User: The target is a copper acquisition factor BIM1-like domain-containing protein from Hypocreomycetidae, possibly just one domain of it, and the binder is a nanobody.

Target sequence: MRSSLVSLGLASLASAHFLVTSPASIGFDEKVEGNAPCGGFQPDLSNSSQLVDFHAGGDAIALRLTHTQATWLFRVTDDPTAQSGWEQVFPIVMQSGLGDFCEPQITIPDKFVGKKGVIGVAVNAPDGILYQCISANFVEGVNSKAPSACKNSSIKVDFSSDPQLTALLGSGGSGSSSSSNSSSPSSTKGSAPSASPTHNAAASLSGALSLWTVALLGGAFML

Starting nanobody: EVQLVESGGGLVQTGDSLRLSCAASGSISNIVSMAWFRQAPGKQRELVARVFFDGTLAYADFAKVRFTISRDTAKQTVYLQMSSLRPEDTAVYYCAVQNLLNQYWGQGTQVTVSS

Backbone model:
């Protein structure tokens, strides 16, 4: 007997994950990164050592993806529990190729200036959605010079749409149980593309940006 | 290399209007936003106005009433119409274009508003 037990089949465990390389996140643990809303970590906005200053007029978020492809969402809330109030702050994008991805100028809505809040980064990879959070003081101004961590590998980034990520906006907590989605009725309509289905600005903005990606698909078709 | 070129700055009097223009010297793909920033001596660079690719606008509080941002997407050009100028508007005005991976900055154009 001998044997050989177990040895064999369990080797490959390349679990998908991503890292926030700048600014410092509130924590990372690849085993729980799939736990909404912050990857198994709880923001504590009363803990000043957890907070980074983030310029609302534009500041960088640098990331590293360990998958070859995924879709990104950047969102913000002033809910100290990070459970609700999520607003999109950058178009949903798809990264092709693993490695570093930096967005040098993420902007935050003016209403957050002078407040503390949470920036959420979510990625939809083939094996599920992963989360990290950054606790921040939102300060006035722009950081026009990217930090040294802000670099890009040989990757491609395109506008995209992702309903699973879009569902993380707004209430966030009842996303997929939008069993009321069934009430996404039949749009009785072949409507013109202009309709804004929801009035919520953030969701509408995402929808608009998503329509932009649809236009890209249509653009390839139209050309 | 793509470059952003601002024009339309200059010396004007309080109450005057100016229109700034900014054009890209080549094609920039996947534009997310175009914006105007300004920097007065001794101050941080600050947003004036931004237009997103879907037409959504954002203005700094000081600009909401007196300034208007607009763009010509076909020409990759962004404009800032400034009305009722005041001495406090004196600054270098910078054009910015953001695409998915990069932020492009112009060299800036000086606006000086005298009493």

Where is the site?

Model: It spans strands and loops. Nanobody V32 and L100 lie against target F90 and F159, and nanobody R50 and Q98 hydrogen-bond to target G57, E103 and Q105. Numbering is sequential along each chain, not an antibody scheme. All structures and binding effects here are predictions, not experimental findings.

User: Each step modifies the template, the best design so far. What does Y59->K + L101->F do?

Model: It is predicted to destabilize the complex greatly, so the template stays. In CDR3, the phenylalanine keeps leucine's contacts with target F101 and V157 and adds N152, while CDR2 position 59 still only grazes target D110. The nanobody shifts, its F53 meeting target P91 and F159 as its L100 leaves target F90. The ring may be too bulky here.

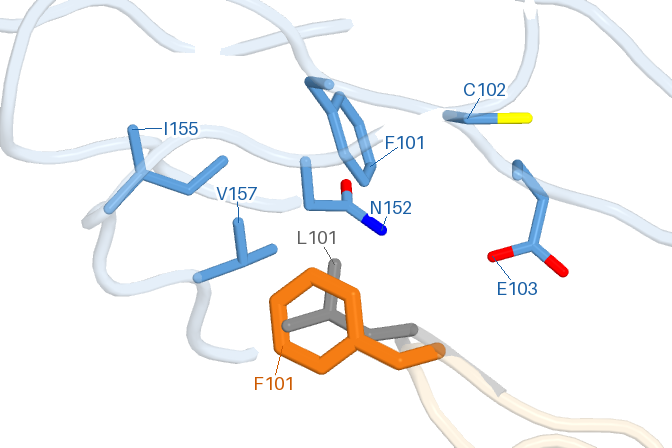
L101->F near target F101, N152 and V157, with the old side chain gray, the new one orange and target residues blue. Dashes in these pictures mark polar contacts in a single prediction; the text counts only contacts that most of the models share.

User: What about N30->R + D54->S + Q103->R?

Model: This is a far poorer predicted binder and is dropped. In CDR1, R30 trades contact with target F159 for a salt bridge to D158. CDR3's R103 adds a hydrogen bond to the target N143 backbone, and CDR2's S54 has no lasting partner. Framework W105 loses target S144, so the new polar bonds may come at the cost of fit.

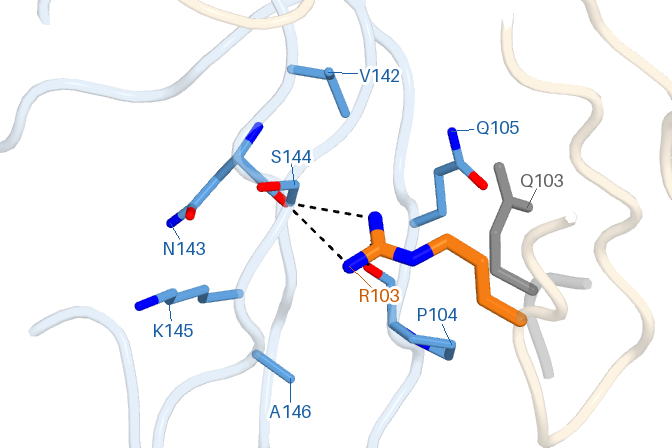
Q103->R with target P104, Q105 and N143.

User: And F53->N + L101->G?

Model: The pair is predicted to stabilize the complex and becomes the template. Nanobody G101 gives up leucine's nonpolar contacts, but its backbone hydrogen-bonds to target E103 and N152. Losing the side chain plausibly lets the loop come closer. CDR2's N53 only brushes target W212 and F221, though it may contribute.

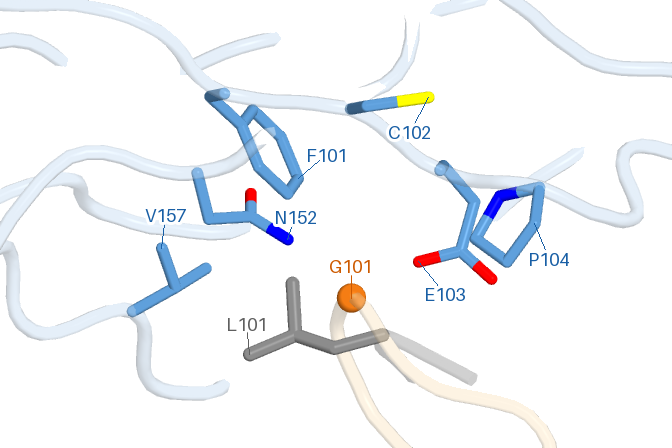
L101->G with target F101, E103, N152 and V157.

User: How does S33->E + F52->W + N53->E fare?

Model: By the model it is much less likely to bind, and it is discarded. The variant cannot be placed reliably, so its contacts are unknown. In the template, nanobody F52 rests against target W212, N53 skims it and S33 has no regular partner. A larger ring and added negative charge may suit this surface poorly.

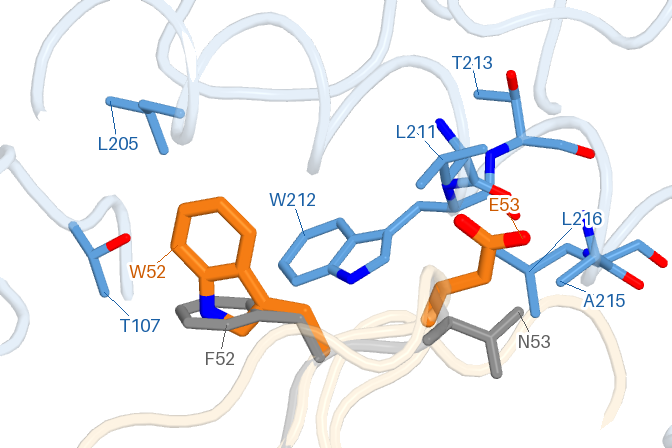
F52->W + N53->E laid onto the earlier pose, near target T107 and W212.

User: What happens with A58->R + N99->Q?

Model: This is expected to be a stronger binder, and both substitutions carry forward. Where alanine made no lasting contact, CDR2's R58 forms a salt bridge with target D110 and hydrogen-bonds to the backbone of A56 and I108. Arginine's long, positive side chain suits an acid flanked by carbonyls. Nanobody position 99 still just grazes target E103, making the arginine the likelier cause.

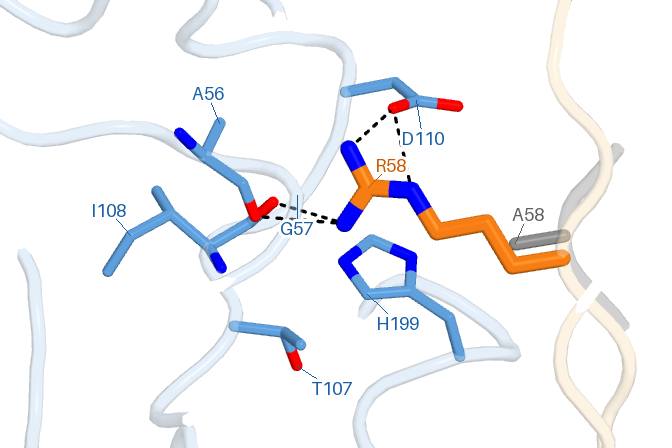
A58->R with target A56, I108 and D110.

User: And R50->N + N102->V?

Model: Predicted binding is far weaker, so the template stands. CDR2's R50 had hydrogen-bonded to target Q105 and the G57 backbone, while CDR3's N102 only brushed target P104 and N152. The variant has no dependable placement, but asparagine is probably too short to replace the arginine.

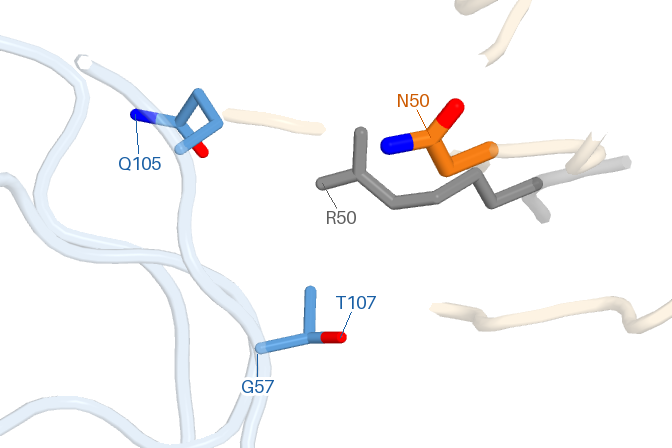
R50->N with target G57, Q105 and T107.

User: What of N30->Q + V32->I + F52->V?

Model: They are predicted to destabilize the complex severely and are not kept. Nanobody Q30 retains target D158 and F159 but loses asparagine's hydrogen bond to the V157 backbone. The binder's I32 meets target F90 and F159 as valine did, and position 52 moves from target T107 to L216. Longer CDR1 side chains may disturb a close fit.

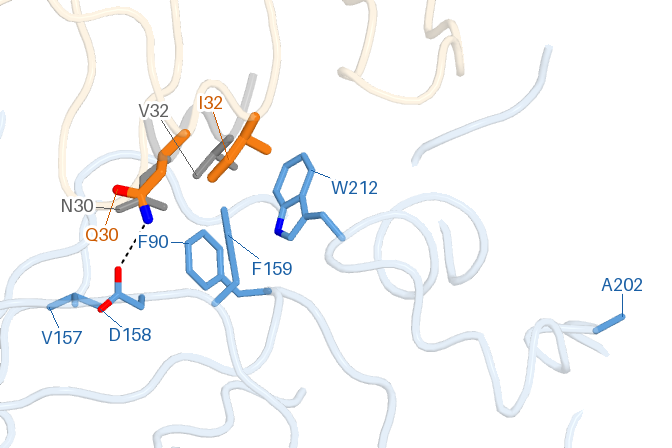
V32->I + N30->Q with target F90, V157, D158 and F159.

User: How about V32->I + R58->A + Q103->Y?

Model: The result is a much poorer predicted binder and is set aside. Nanobody A58 loses all of arginine's bonds, Y103 keeps target Q105 but not P104, and I32 keeps valine's partners. As the binder moves, its N30 loses hydrogen bonds to target V157 and D158, and its Q98 to E103. Removing the arginine is a likely cause, though isoleucine may share the blame.

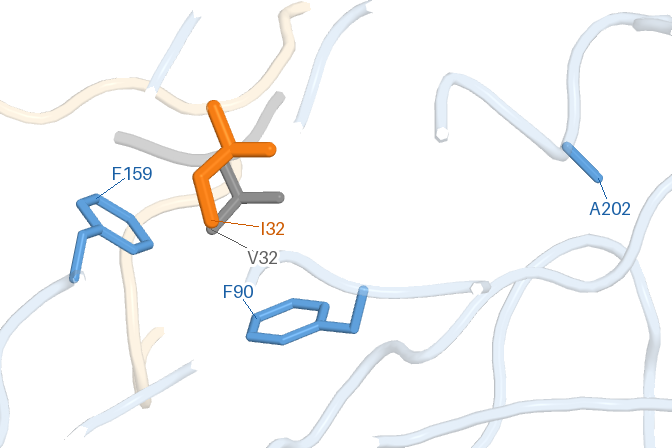
V32->I with target F90 and F159.

User: What does D54->M + L100->Q do?

Model: It makes binding far less likely, by the model, and the template is unchanged. Nanobody L100 had nestled among target F90, V93, V157, D158 and F159, and D54 had a backbone hydrogen bond to target A202. No trustworthy arrangement emerges, but a polar amide probably suits leucine's largely hydrophobic patch badly.

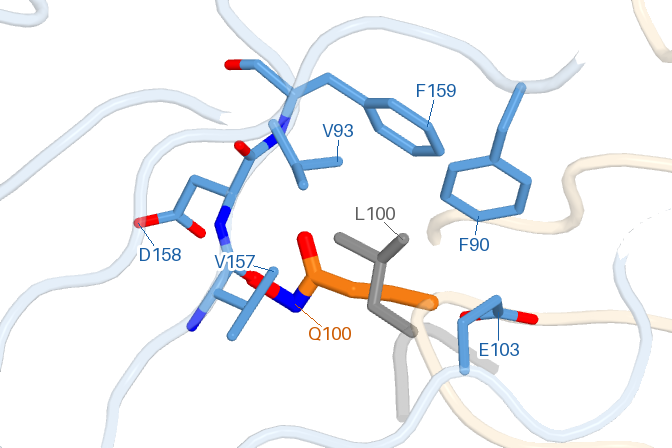
L100->Q with target F90, V93, V157 and F159.

User: And T56->P + L57->I + Q103->L?

Model: These give a better predicted binder, the new template. CDR2 positions 56 and 57 have no persistent target contact before or after, and nanobody L103 lies against target P104 and Q105 as glutamine did. The contacts don't explain the gain. Leucine may suit the proline ring, or the binder's new proline may stiffen CDR2.

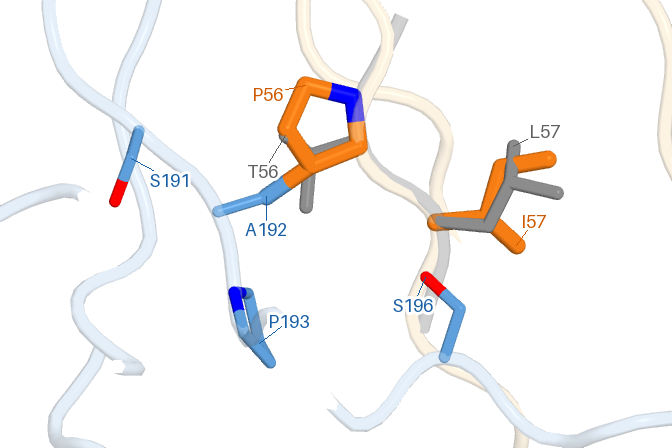
T56->P + L57->I, with the old binder laid onto the new pose, near target A192 and P193.

User: What about D54->E + P56->A?

Model: Predicted binding is about the same, so the template is retained. Nanobody E54 just reaches target L211, where aspartate had no partner, and position 56 stays out of contact. This suggests the proline is not essential.

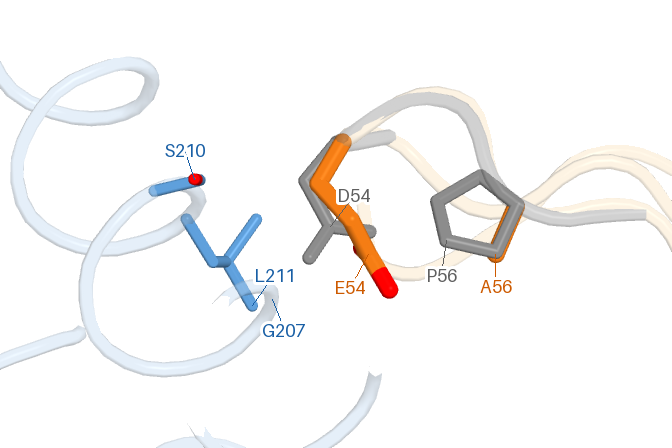
D54->E + P56->A, with the old binder laid onto the new pose, near target S210 and L211.

User: How does Y59->H + L100->Y turn out?

Model: It is expected to be a much weaker binder and is dropped. Nanobody Y100 keeps leucine's partners and adds target P91, but the binder shifts and its N30 loses the target V157 backbone. Tyrosine may be too large or polar for the patch. Position 59 makes no lasting contact either way, yet an indirect effect is possible.

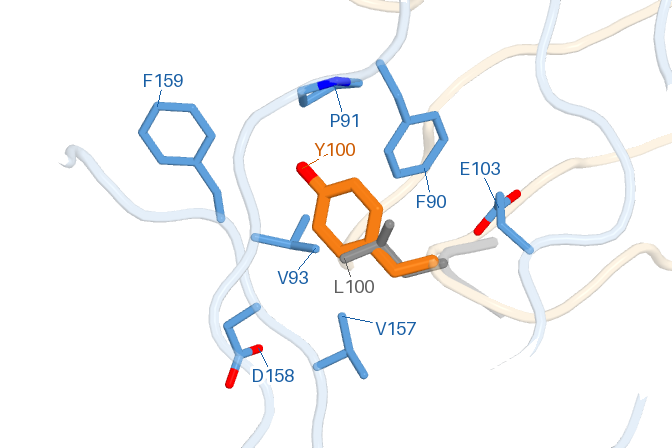
L100->Y with target F90, P91, V93 and F159.

User: And F52->L + D54->G?

Model: The model rates it less likely to bind, so neither substitution stays. Nanobody position 52 leaves target T107 for L223, at the chain's end, and position 54 remains without a partner. The aromatic ring may seat CDR2 better, or glycine may loosen the loop.

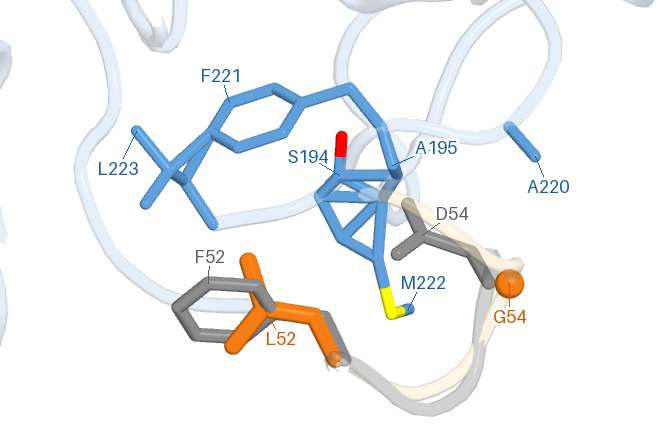
D54->G + F52->L, with the old binder laid onto the new pose, near target M222 and L223.

User: What comes of N30->F + R50->T + R58->M?

Model: The combination is predicted to destabilize the complex heavily and is discarded. It removes the side chains through which the nanobody bonded to target G57, Q105, A56, I108 and D110, along with the asparagine beside V157 and D158. The model finds no convincing fit, probably because these replacements cannot rebuild that polar network.

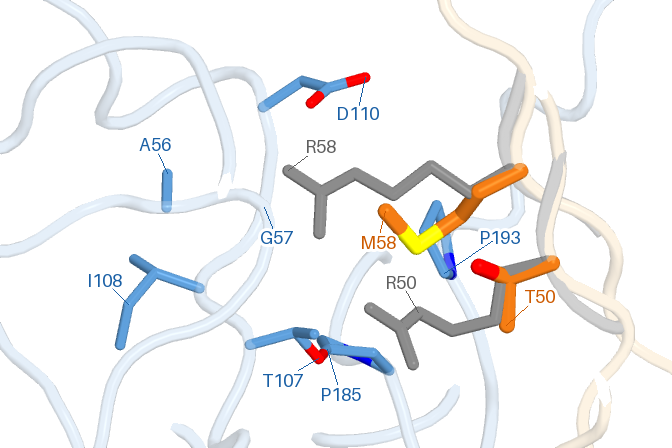
R58->M + R50->T laid onto the earlier pose, near target G57, I108 and D110.

User: And R58->I + Q98->M?

Model: This is a far poorer predicted binder, leaving the template in place. Nanobody I58 loses target A56, I108 and D110 and merely brushes L216. CDR3's M98 rests against target Q105 but lacks glutamine's hydrogen bonds to E103 and the Q105 backbone. Nonpolar side chains seem poor matches for these polar partners.

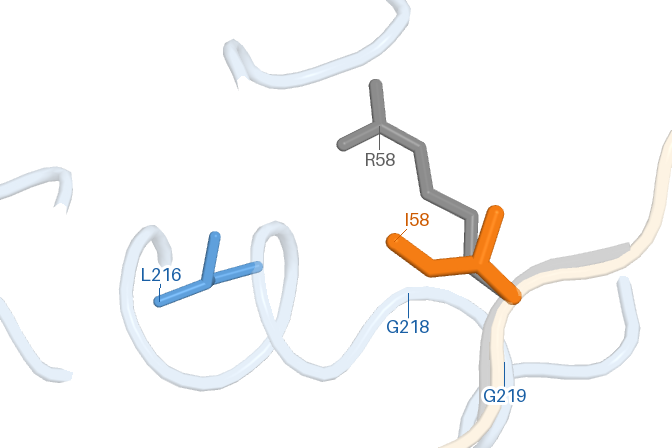
R58->I, with the old binder laid onto the new pose, near target L216 and G218.

User: Which design is best overall?

Model: The one carrying F53->N + T56->P + L57->I + A58->R + N99->Q + L101->G + Q103->L. It is a far better predicted binder than the start, with a confidently modelled interface.

Its sequence: EVQLVESGGGLVQTGDSLRLSCAASGSISNIVSMAWFRQAPGKQRELVARVFNDGPIRYADFAKVRFTISRDTAKQTVYLQMSSLRPEDTAVYYCAVQQLGNLYWGQGTQVTVSS

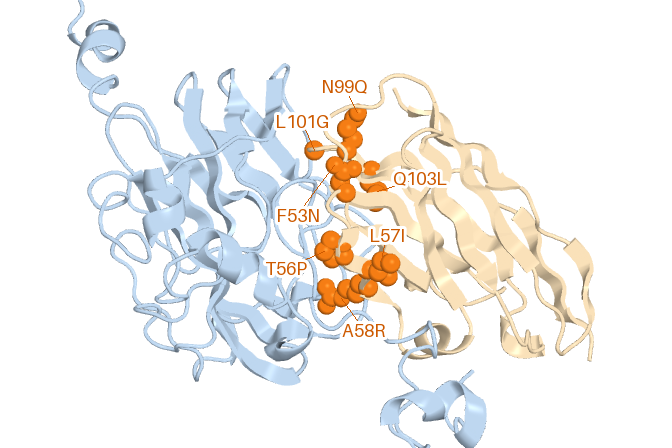
The final complex, with the target pale blue, the binder pale orange and side chains that differ from the start as orange spheres.

User: What does this target want from a binder?

Model: The predictions favor a hydrophobic core flanked by hydrogen bonds, though substitutions came in groups and single roles are inferred. Nanobody V32 and L100 supply modest aliphatic side chains against target F90 and F159. The binder's R58 reaches target D110 and nearby backbone, and its R50 reaches G57 and Q105. Its amides N30 and Q98 pair with target V157 and D158, and with E103 and Q105, respectively.

Also favored are glycine at nanobody 101, whose backbone meets target E103 and N152, F52 against target T107, and L103 against target P104. Positions 54 and 56 tolerate some change. The predictions argue against replacing either arginine, adding bulk at 30, 32 or 101, and putting polar or larger residues at 100.